The starting design is a 76-residue minibinder with three helices, set against a cyclic nucleotide-binding domain-containing protein from Hyphomicrobiales.

Target sequence: MSAVDRRAAEDDILFERFRAGDVVYRQGARCDRYVMCTSGSVRSSRLPTNGEGVQLYSLSPGEGCPLTAQSLLSGEVLMADGRAGERTSVASLSAPVFARLMSTSEPFRSFVLEGYLALLPRISNVVGTHIQRLQRA

Starting binder: MSKKEELKEFFKKGKKKLKKVIKRKKEGEVDDEEIEEVVSLITNKAKDFMDDEEVDPADVFSEERELIIIIVDDAA

Modelled complex:
């Protein structure tokens, strides 16, 4: 990461603290910032039309949130809620700084893309378990 | 065929395959391994698209977002 890119990120980064159960981001909202977990956890869940929520995954310290990255890059609203699973700290970057780092910083780009490529496999495992539970009902 | 068109066609086919496997899973005809195989094929190809300098990552993120929504909503 260049010195210019590091300075831009340092001037923009926002640190926030959350209590267990606090909302970090909401399904259906426009996404303005790329979220990274620094301590605790962020649990993501989606509420489908039928009203039964499905937990998709839990974001651990040192990971970037693939759903906020997805929303920022696609321009679509967030597909799931993110809630603190325990006492949690996050760091976040604005949409313009996120976009800049994605284009100019290979380490940042790799960090974001690696987290995102893991998303579909993680969700498919949860979905398979959810379907099996419904079949037994 | 342009890279954008190639990407759209791949995800269209992937969506159809995934919906079919989820339906068969709900009917008790297949297990989780068949879902995992389709997911792995999609994930590997998505990685190839993202490594391609001619591909806008936004297109991959948009297509994969749609897939995830379908999976979660169809499973519910």
């Amino acid at each position: 990461m260049s010195a210019v890119d590091r300075r831009a990120a340092e001037d923009d980064i926002l640190f926030e603290r959350f209590r267990a159960g606090d909302v970090v981001y909401r399904q259906g909202a426009r996404c303005d910032r790329y979220v990274m977990c620094t301590s605790g956890s962020v649990r993501s869940s989606r509420l489908p039309t039928n009203g039964e929520g499905v937990q998709l995954y839990s974001l651990s310290p040192g990971e970037g949130c693939p759903l906020t990255a997805q929303s920022l890059l696609s321009g679509e609203v967030l597909m799931a809620d993110g809630r603190a699973g325990e006492r949690t700290s996050v760091a976040s970057l604005s949409a313009p700084v996120f976009a800049r780092l994605m284009s100019t910083s290979e380490p940042f780009r790799s960090f974001v893309l690696e987290g995102y490529l893991a998303l579909l496999p993680r969700i498919s495992n949860v979905v398979g378990t959810h379907i099996q539970r419904l079949q037994r009902a | 065929m342009s890279k954008k068109e190639e990407l759209k066609e791949f995800f269209k086919k992937g969506k159809k395959k995934l919906k079919k496997v989820i339906k068969r899973k709900k009917e008790g005809e297949v297990d989780d391994e068949e879902i995992e195989e389709v997911v792995s094929l999609i994930t590997n190809k998505a990685k190839d698209f993202m490594d391609d300098e001619e591909v806008d990552p936004a297109d991959v993120f948009s297509e994969e977002r749609e897939l995830i929504i379908i999976i979660v909503d169809d499973a519910a």

All structures and binding outcomes here are computed rather than measured.

Helix 3 supplies most of the interface. Binder F61 sits among target L73, L113 and Y116, binder R65 hydrogen-bonds to the backbone of target V77, and binder D73 forms a salt bridge with target R46. Helix 2 covers a hydrophobic stretch that includes target L117, L120 and P121, while K25 and K26 of helix 1 reach target I131 and Q135. Each trial changes the template, meaning the best design so far.

## Trial 1: S62→V

Applied to the template, S62→V is predicted to be roughly binding-neutral. On helix 3, serine only grazes target S74, whereas valine rests against it. A nonpolar contact with a small polar residue probably offers little, and the template keeps S62.

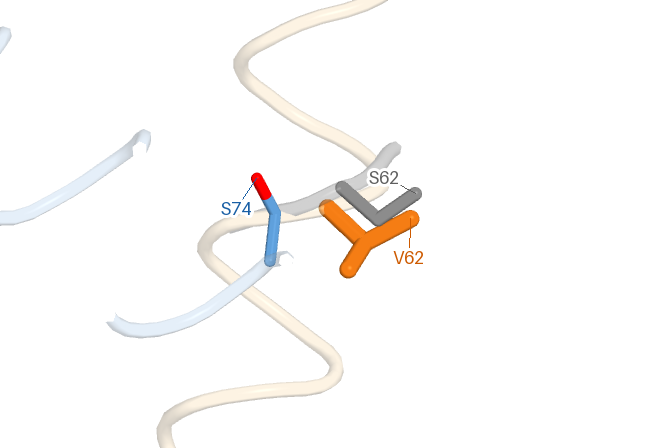
S62→V beside target S74, with the old side chain in gray, the new one in orange and the target in blue. Throughout, dashed lines are the polar contacts of just the one model drawn; the discussion ignores those that don't recur across predictions.

## Trial 2: I71→M

The expectation is that I71→M strengthens binding. Isoleucine on helix 3 touches only target V127, while methionine also reaches L120, I123 and S124. Its longer, flexible chain appears to follow the target helix more closely, outweighing a lost contact between binder A75 and target V127. M71 joins the template.

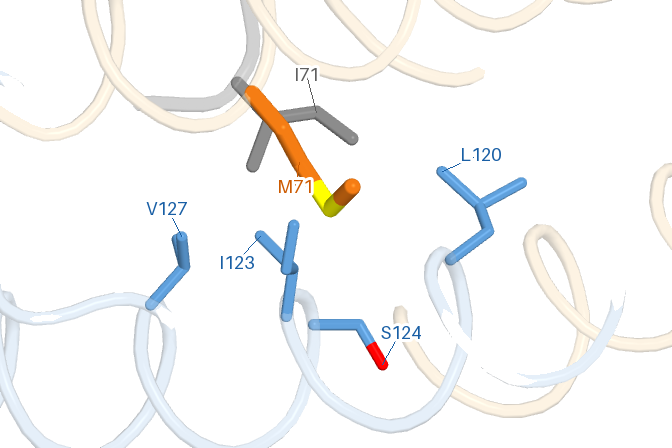
I71→M with target L120, I123, S124 and V127.

## Trial 3: K47→R and A75→M

Calculations indicate that K47→R with A75→M disfavors complex formation. On helix 2, arginine keeps the lysine's contact with target L117 and adds a salt bridge to target E114. At the end of helix 3, methionine extends the alanine's reach from target I131 to V54, V127 and H130. These gains do not explain the result, and neither change is kept.

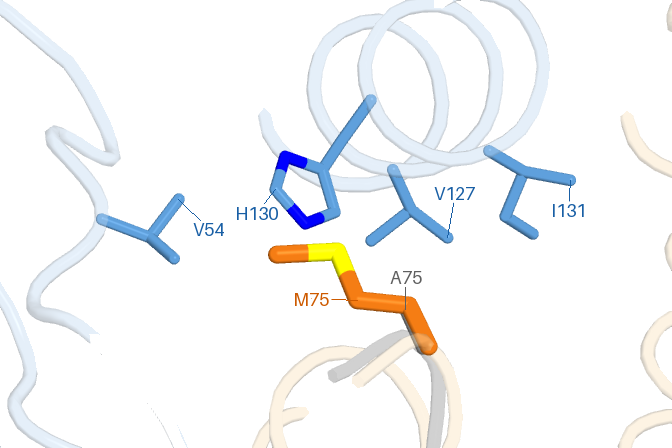
A75→M with target V54, V127, H130 and I131.

## Trial 4: R65→N

In the model, R65→N renders the binder less sticky toward the target. Arginine lies along target Q70 and E76 and hydrogen-bonds to the V77 backbone. The shorter asparagine still meets target Q70 and bonds to E76 and, through its backbone, to Y116. Binder S62 also gains a bond to target E76. The new bonds apparently cannot replace what arginine reaches, and R65 stays.

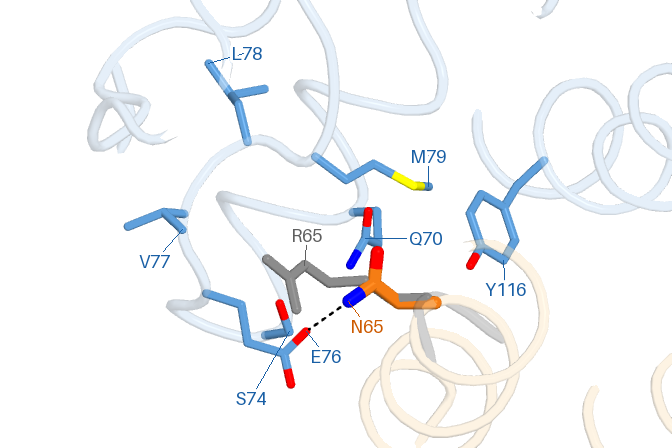
R65→N with target residues including Q70, E76, V77 and Y116.

## Trial 5: K25→Y, K26→E and L67→Q

Introducing K25→Y, K26→E and L67→Q greatly decreases predicted affinity. In the template, both lysines lean on target I131 and bond through their backbones to Q135, while binder L67 touches target L120. The variant cannot be placed reliably, so its contacts are unknown. The added ring, the reversed charge or the lost hydrophobic side chain could each contribute. All three changes are dropped.

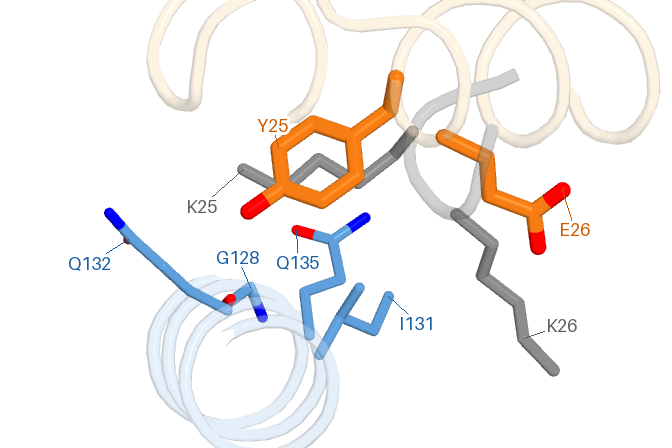
K25→Y and K26→E laid onto the template's pose, near target G128, I131, Q132 and Q135.

## Trial 6: V39→I, R65→E and I69→F

Under V39→I, R65→E and I69→F, computed affinity goes down sharply. Binder V39 originally meets target L120, P121 and S124, and binder I69 meets target R46 and M79. No trustworthy pose emerges for the variant. Replacing binder R65 with glutamate could repel target E76 and forfeit the bond to V77, but the three effects cannot be separated. The template stands.

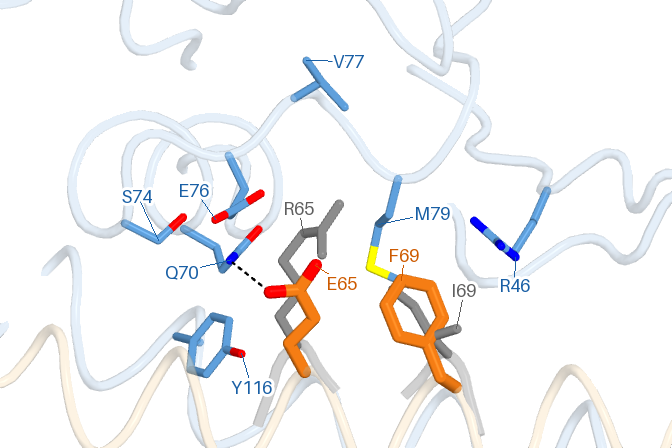
R65→E and I69→F with target residues including R46, E76, V77 and M79.

## Trial 7: K25→M, I68→A and A75→M

Applied together, K25→M, I68→A and A75→M strongly favor predicted binding. Binder M25 preserves the lysine's contacts with target I131 and Q135. Alanine at 68 keeps target M79 but gives up L119 and I123, while methionine at 75 trades target I131 for V54, V126, V127 and H130.

Elsewhere, binder I35 gains target S124 and V127, and binder T43 gains target L117, while binder I42 and V72 lose target L120 and V54, respectively. Less bulk midway along helix 3 and more at its end may let the binder settle differently. A75→M also appeared in the unfavorable pair of trial 3, so credit belongs to the combination. All three changes are carried forward.

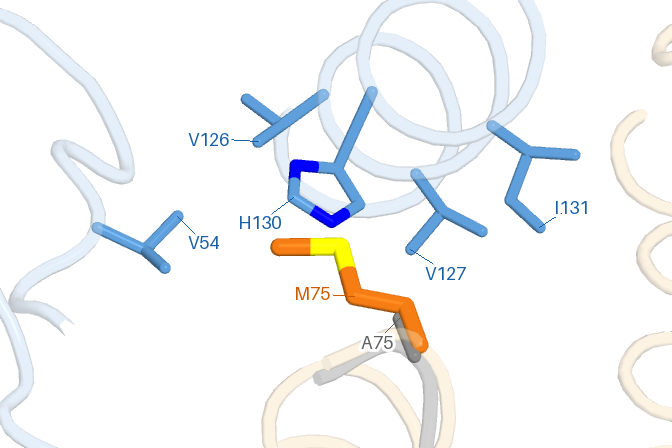
A75→M with target V54, V126, V127, H130 and I131.

## Trial 8: E64→L and I69→V

The expectation is that E64→L with I69→V weakens binding. Both helix 3 positions keep their partners: target Y116 and L120 for position 64, and target R46 and M79 for position 69. Binder M50 loses target Y116, though other contacts appear, including binder F61 with target V112. The contacts offer no clear cause, and neither change is kept.

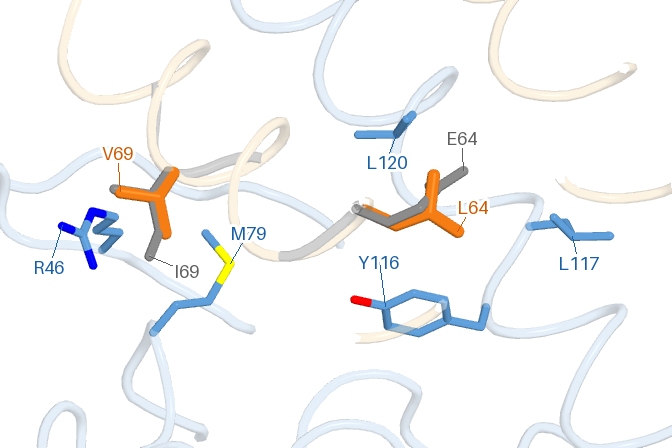
E64→L and I69→V with target R46, M79, Y116, L117 and L120.

## Trial 9: I69→F

Calculations indicate that I69→F strongly disfavors complex formation. Isoleucine fits against target R46 and M79, whereas the phenylalanine variant has no dependable placement. A rigid ring may be too bulky for this spot. That could also account for part of trial 6, although the template differed then. I69 remains.

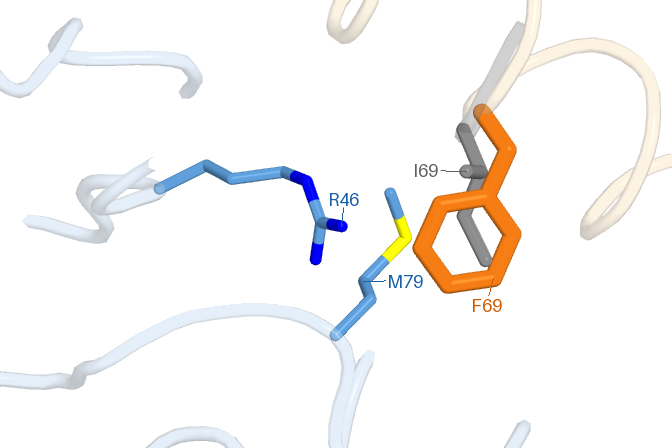
I69→F with target R46 and M79.

## Trial 10: A76→N

In the model, A76→N makes the binder stickier toward the target. The terminal alanine rests on target P48. Asparagine instead hydrogen-bonds to target H130 and the backbone of N50, while binder M75 loses target V126. An amide can both donate and accept hydrogen bonds, which seems to suit this polar edge. N76 enters the template.

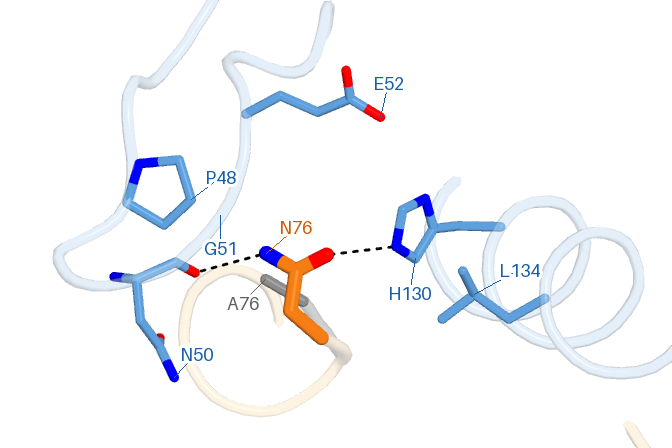
A76→N with target residues including P48, N50 and H130.

## Trial 11: R65→N

Introducing R65→N into the updated template decreases predicted affinity. As in trial 4, binder N65 and S62 both bond to target E76, while the bond to the target's V77 backbone disappears. The repeat suggests that arginine's particular reach matters more than adding hydrogen bonds nearby. R65 is retained.

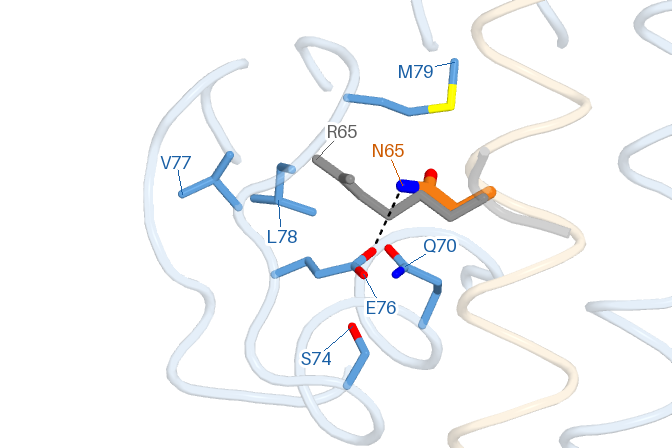
R65→N with target residues including Q70, E76 and V77.

## Trial 12: M50→A and P57→L

Under M50→A and P57→L, computed affinity falls steeply. Binder M50 lies against target L113 and Y116, while binder P57 makes no lasting target contact. The variant's pose is uncertain. Alanine may leave a hydrophobic gap, or losing proline may alter the beginning of helix 3. Both changes are discarded.

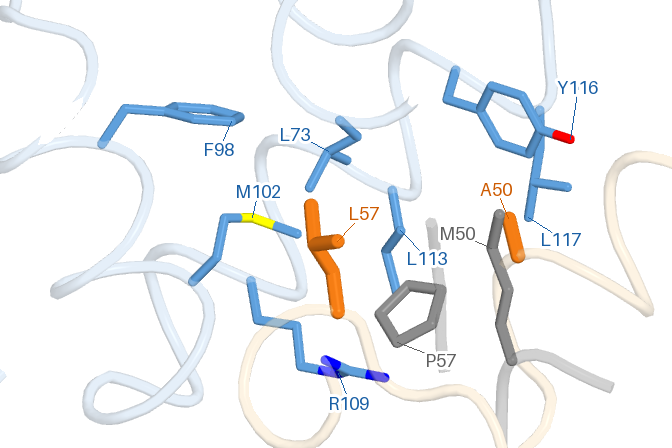
M50→A and P57→L laid onto the template's pose, with target residues including L73, L113 and Y116.

## Trial 13: T43→I and A46→G

Applied to the template, T43→I with A46→G is predicted to favor binding. Position 43 on helix 2 shifts from target L117 to L120 and P121, and glycine gives up the alanine's faint touch on target L117. Binder S62 gains a hydrogen bond to target E76, and binder F61 exchanges target A69 for S74. Binder V39 and M50 lose target S124 and L113, respectively. Isoleucine plausibly suits the nonpolar surface better than threonine, though glycine's share is unknown. Both changes are kept.

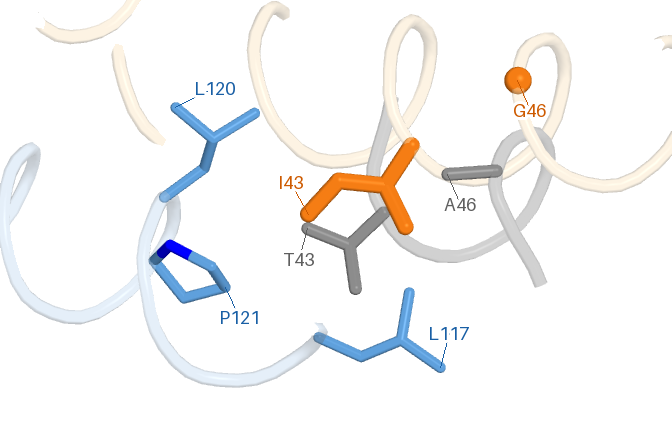
T43→I and A46→G with target L117, L120 and P121.

## Trial 14: E64→L

The expectation is that E64→L greatly weakens binding. In this template, glutamate hydrogen-bonds to target Y116 and touches L120. Leucine contacts both, but its side chain cannot form the bond, and new packing by binder M50 on target L113 and L117 does not compensate. The lost bond may explain why the drop exceeds that of trial 8, where glutamate only packed against the tyrosine. E64 stays.

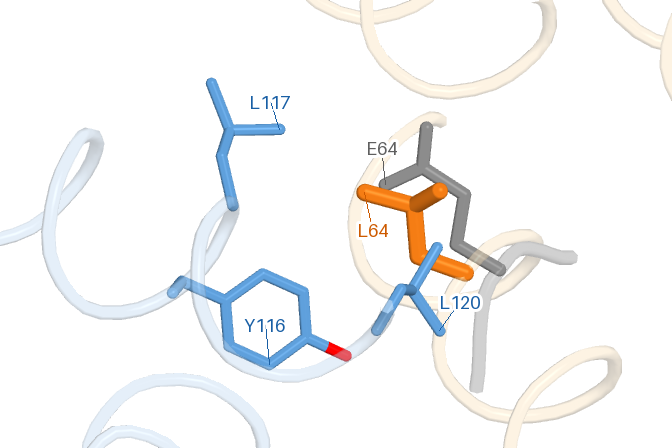
E64→L with target Y116, L117 and L120.

## Trial 15: L67→F

Calculations indicate that L67→F heavily disfavors complex formation. Binder L67 has no persistent target contact in this template, and the variant cannot be positioned with confidence. Contacts therefore do not explain the loss, although the larger ring might disturb the binder's own packing. The template keeps L67.

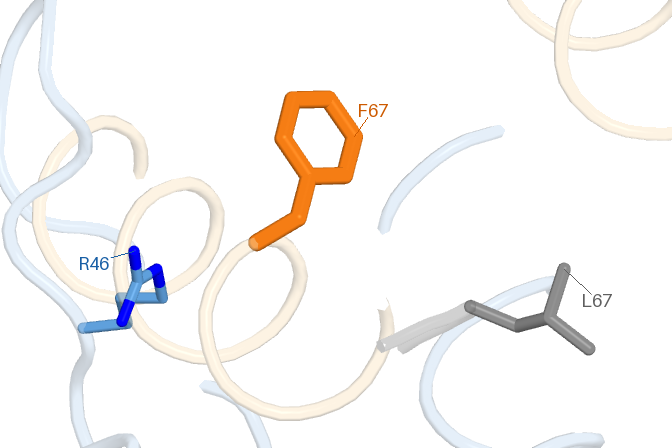
L67→F laid onto the template's pose, with target R46.

## Trial 16: I35→V

In the model, I35→V leaves the binder less sticky toward the target. Isoleucine on helix 2 presses against target S124 and V127, while valine, one carbon smaller, only brushes S124. Binder V39 also loses target P121, though binder M25 gains target G128 and Q132. The extra carbon seems to help span the gap, and I35 remains.

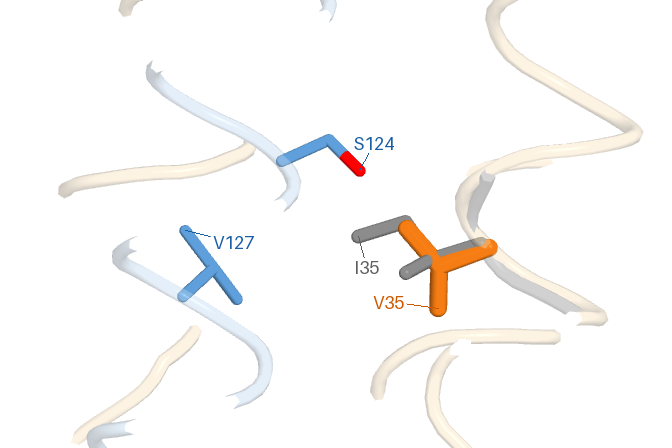
I35→V with target S124 and V127.

## Trial 17: M25→H

Introducing M25→H sharply decreases predicted affinity. Methionine lies against target I131 and bonds through its backbone to Q135, as lysine did before it. Histidine yields no reliable pose. A flexible chain may fit here better than a ring, an idea consistent with the tyrosine variant of trial 5. M25 is retained.

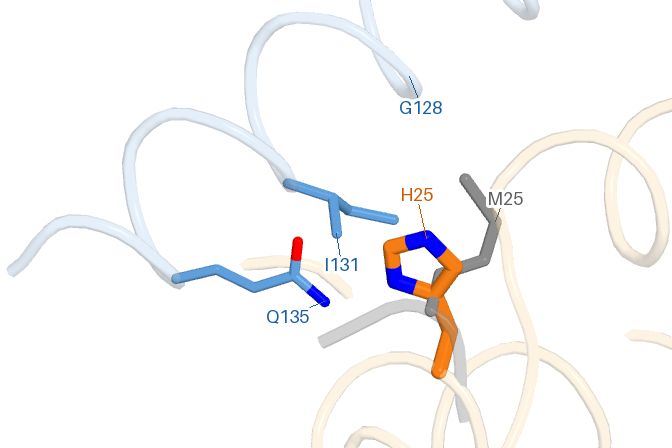
M25→H with target G128, I131 and Q135.

## Trial 18: K26→Q and R65→N

Under K26→Q and R65→N, computed affinity drops steeply. Glutamine preserves the lysine's contact with target I131, but asparagine keeps only target Q70, losing E76 and V77. Binder M25 gains target G128, and binder F61 gains a backbone hydrogen bond to target Y116. Earlier trials implicate the loss of arginine, though K26→Q may add to the cost. Neither change is adopted.

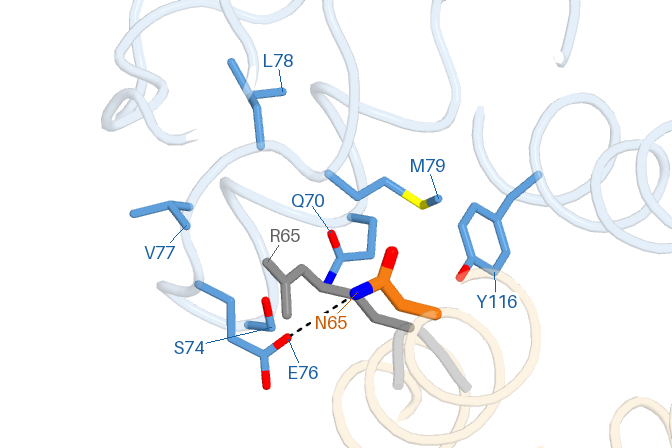
R65→N with target residues including Q70, E76, V77 and Y116.

## The final design

The best design overall is the template from trial 13, which is predicted to bind far better than the start and has a confidently modelled interface. It carries K25→M, T43→I, A46→G, I68→A, I71→M, A75→M and A76→N.

Final binder: MSKKEELKEFFKKGKKKLKKVIKRMKEGEVDDEEIEEVVSLIINKGKDFMDDEEVDPADVFSEERELAIIMVDDMN

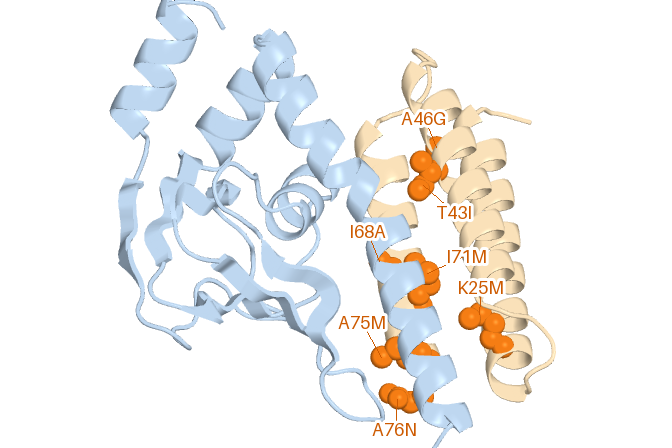
The final complex, with the target in pale blue, the binder in pale orange and side chains that differ from the start as orange spheres.

The predictions favor a binder that covers the target's helical surface from L113 to I131 with nonpolar side chains. On the binder, this means aromatic F61, branched I35, V39 and I43, and flexible methionines at 25, 71 and 75. Single changes support M25, I35 and M71, whereas I43, G46, A68 and M75 are supported only in combinations. Binder I69 and V72 add aliphatic packing against target R46.

The favored polar residues each have a specific partner: binder E64 with target Y116, binder R65 with the backbone of target V77, and binder N76 with target H130. The salt bridge from binder D73 to target R46 persists, though no trial tests it.

The predictions argue against rings at binder positions 25, 67 and 69, shorter side chains at 35 and 65, leucine at 64, and the pairing of M50→A with P57→L. Added contacts alone are a poor guide, since several variants gain them and still lose predicted affinity.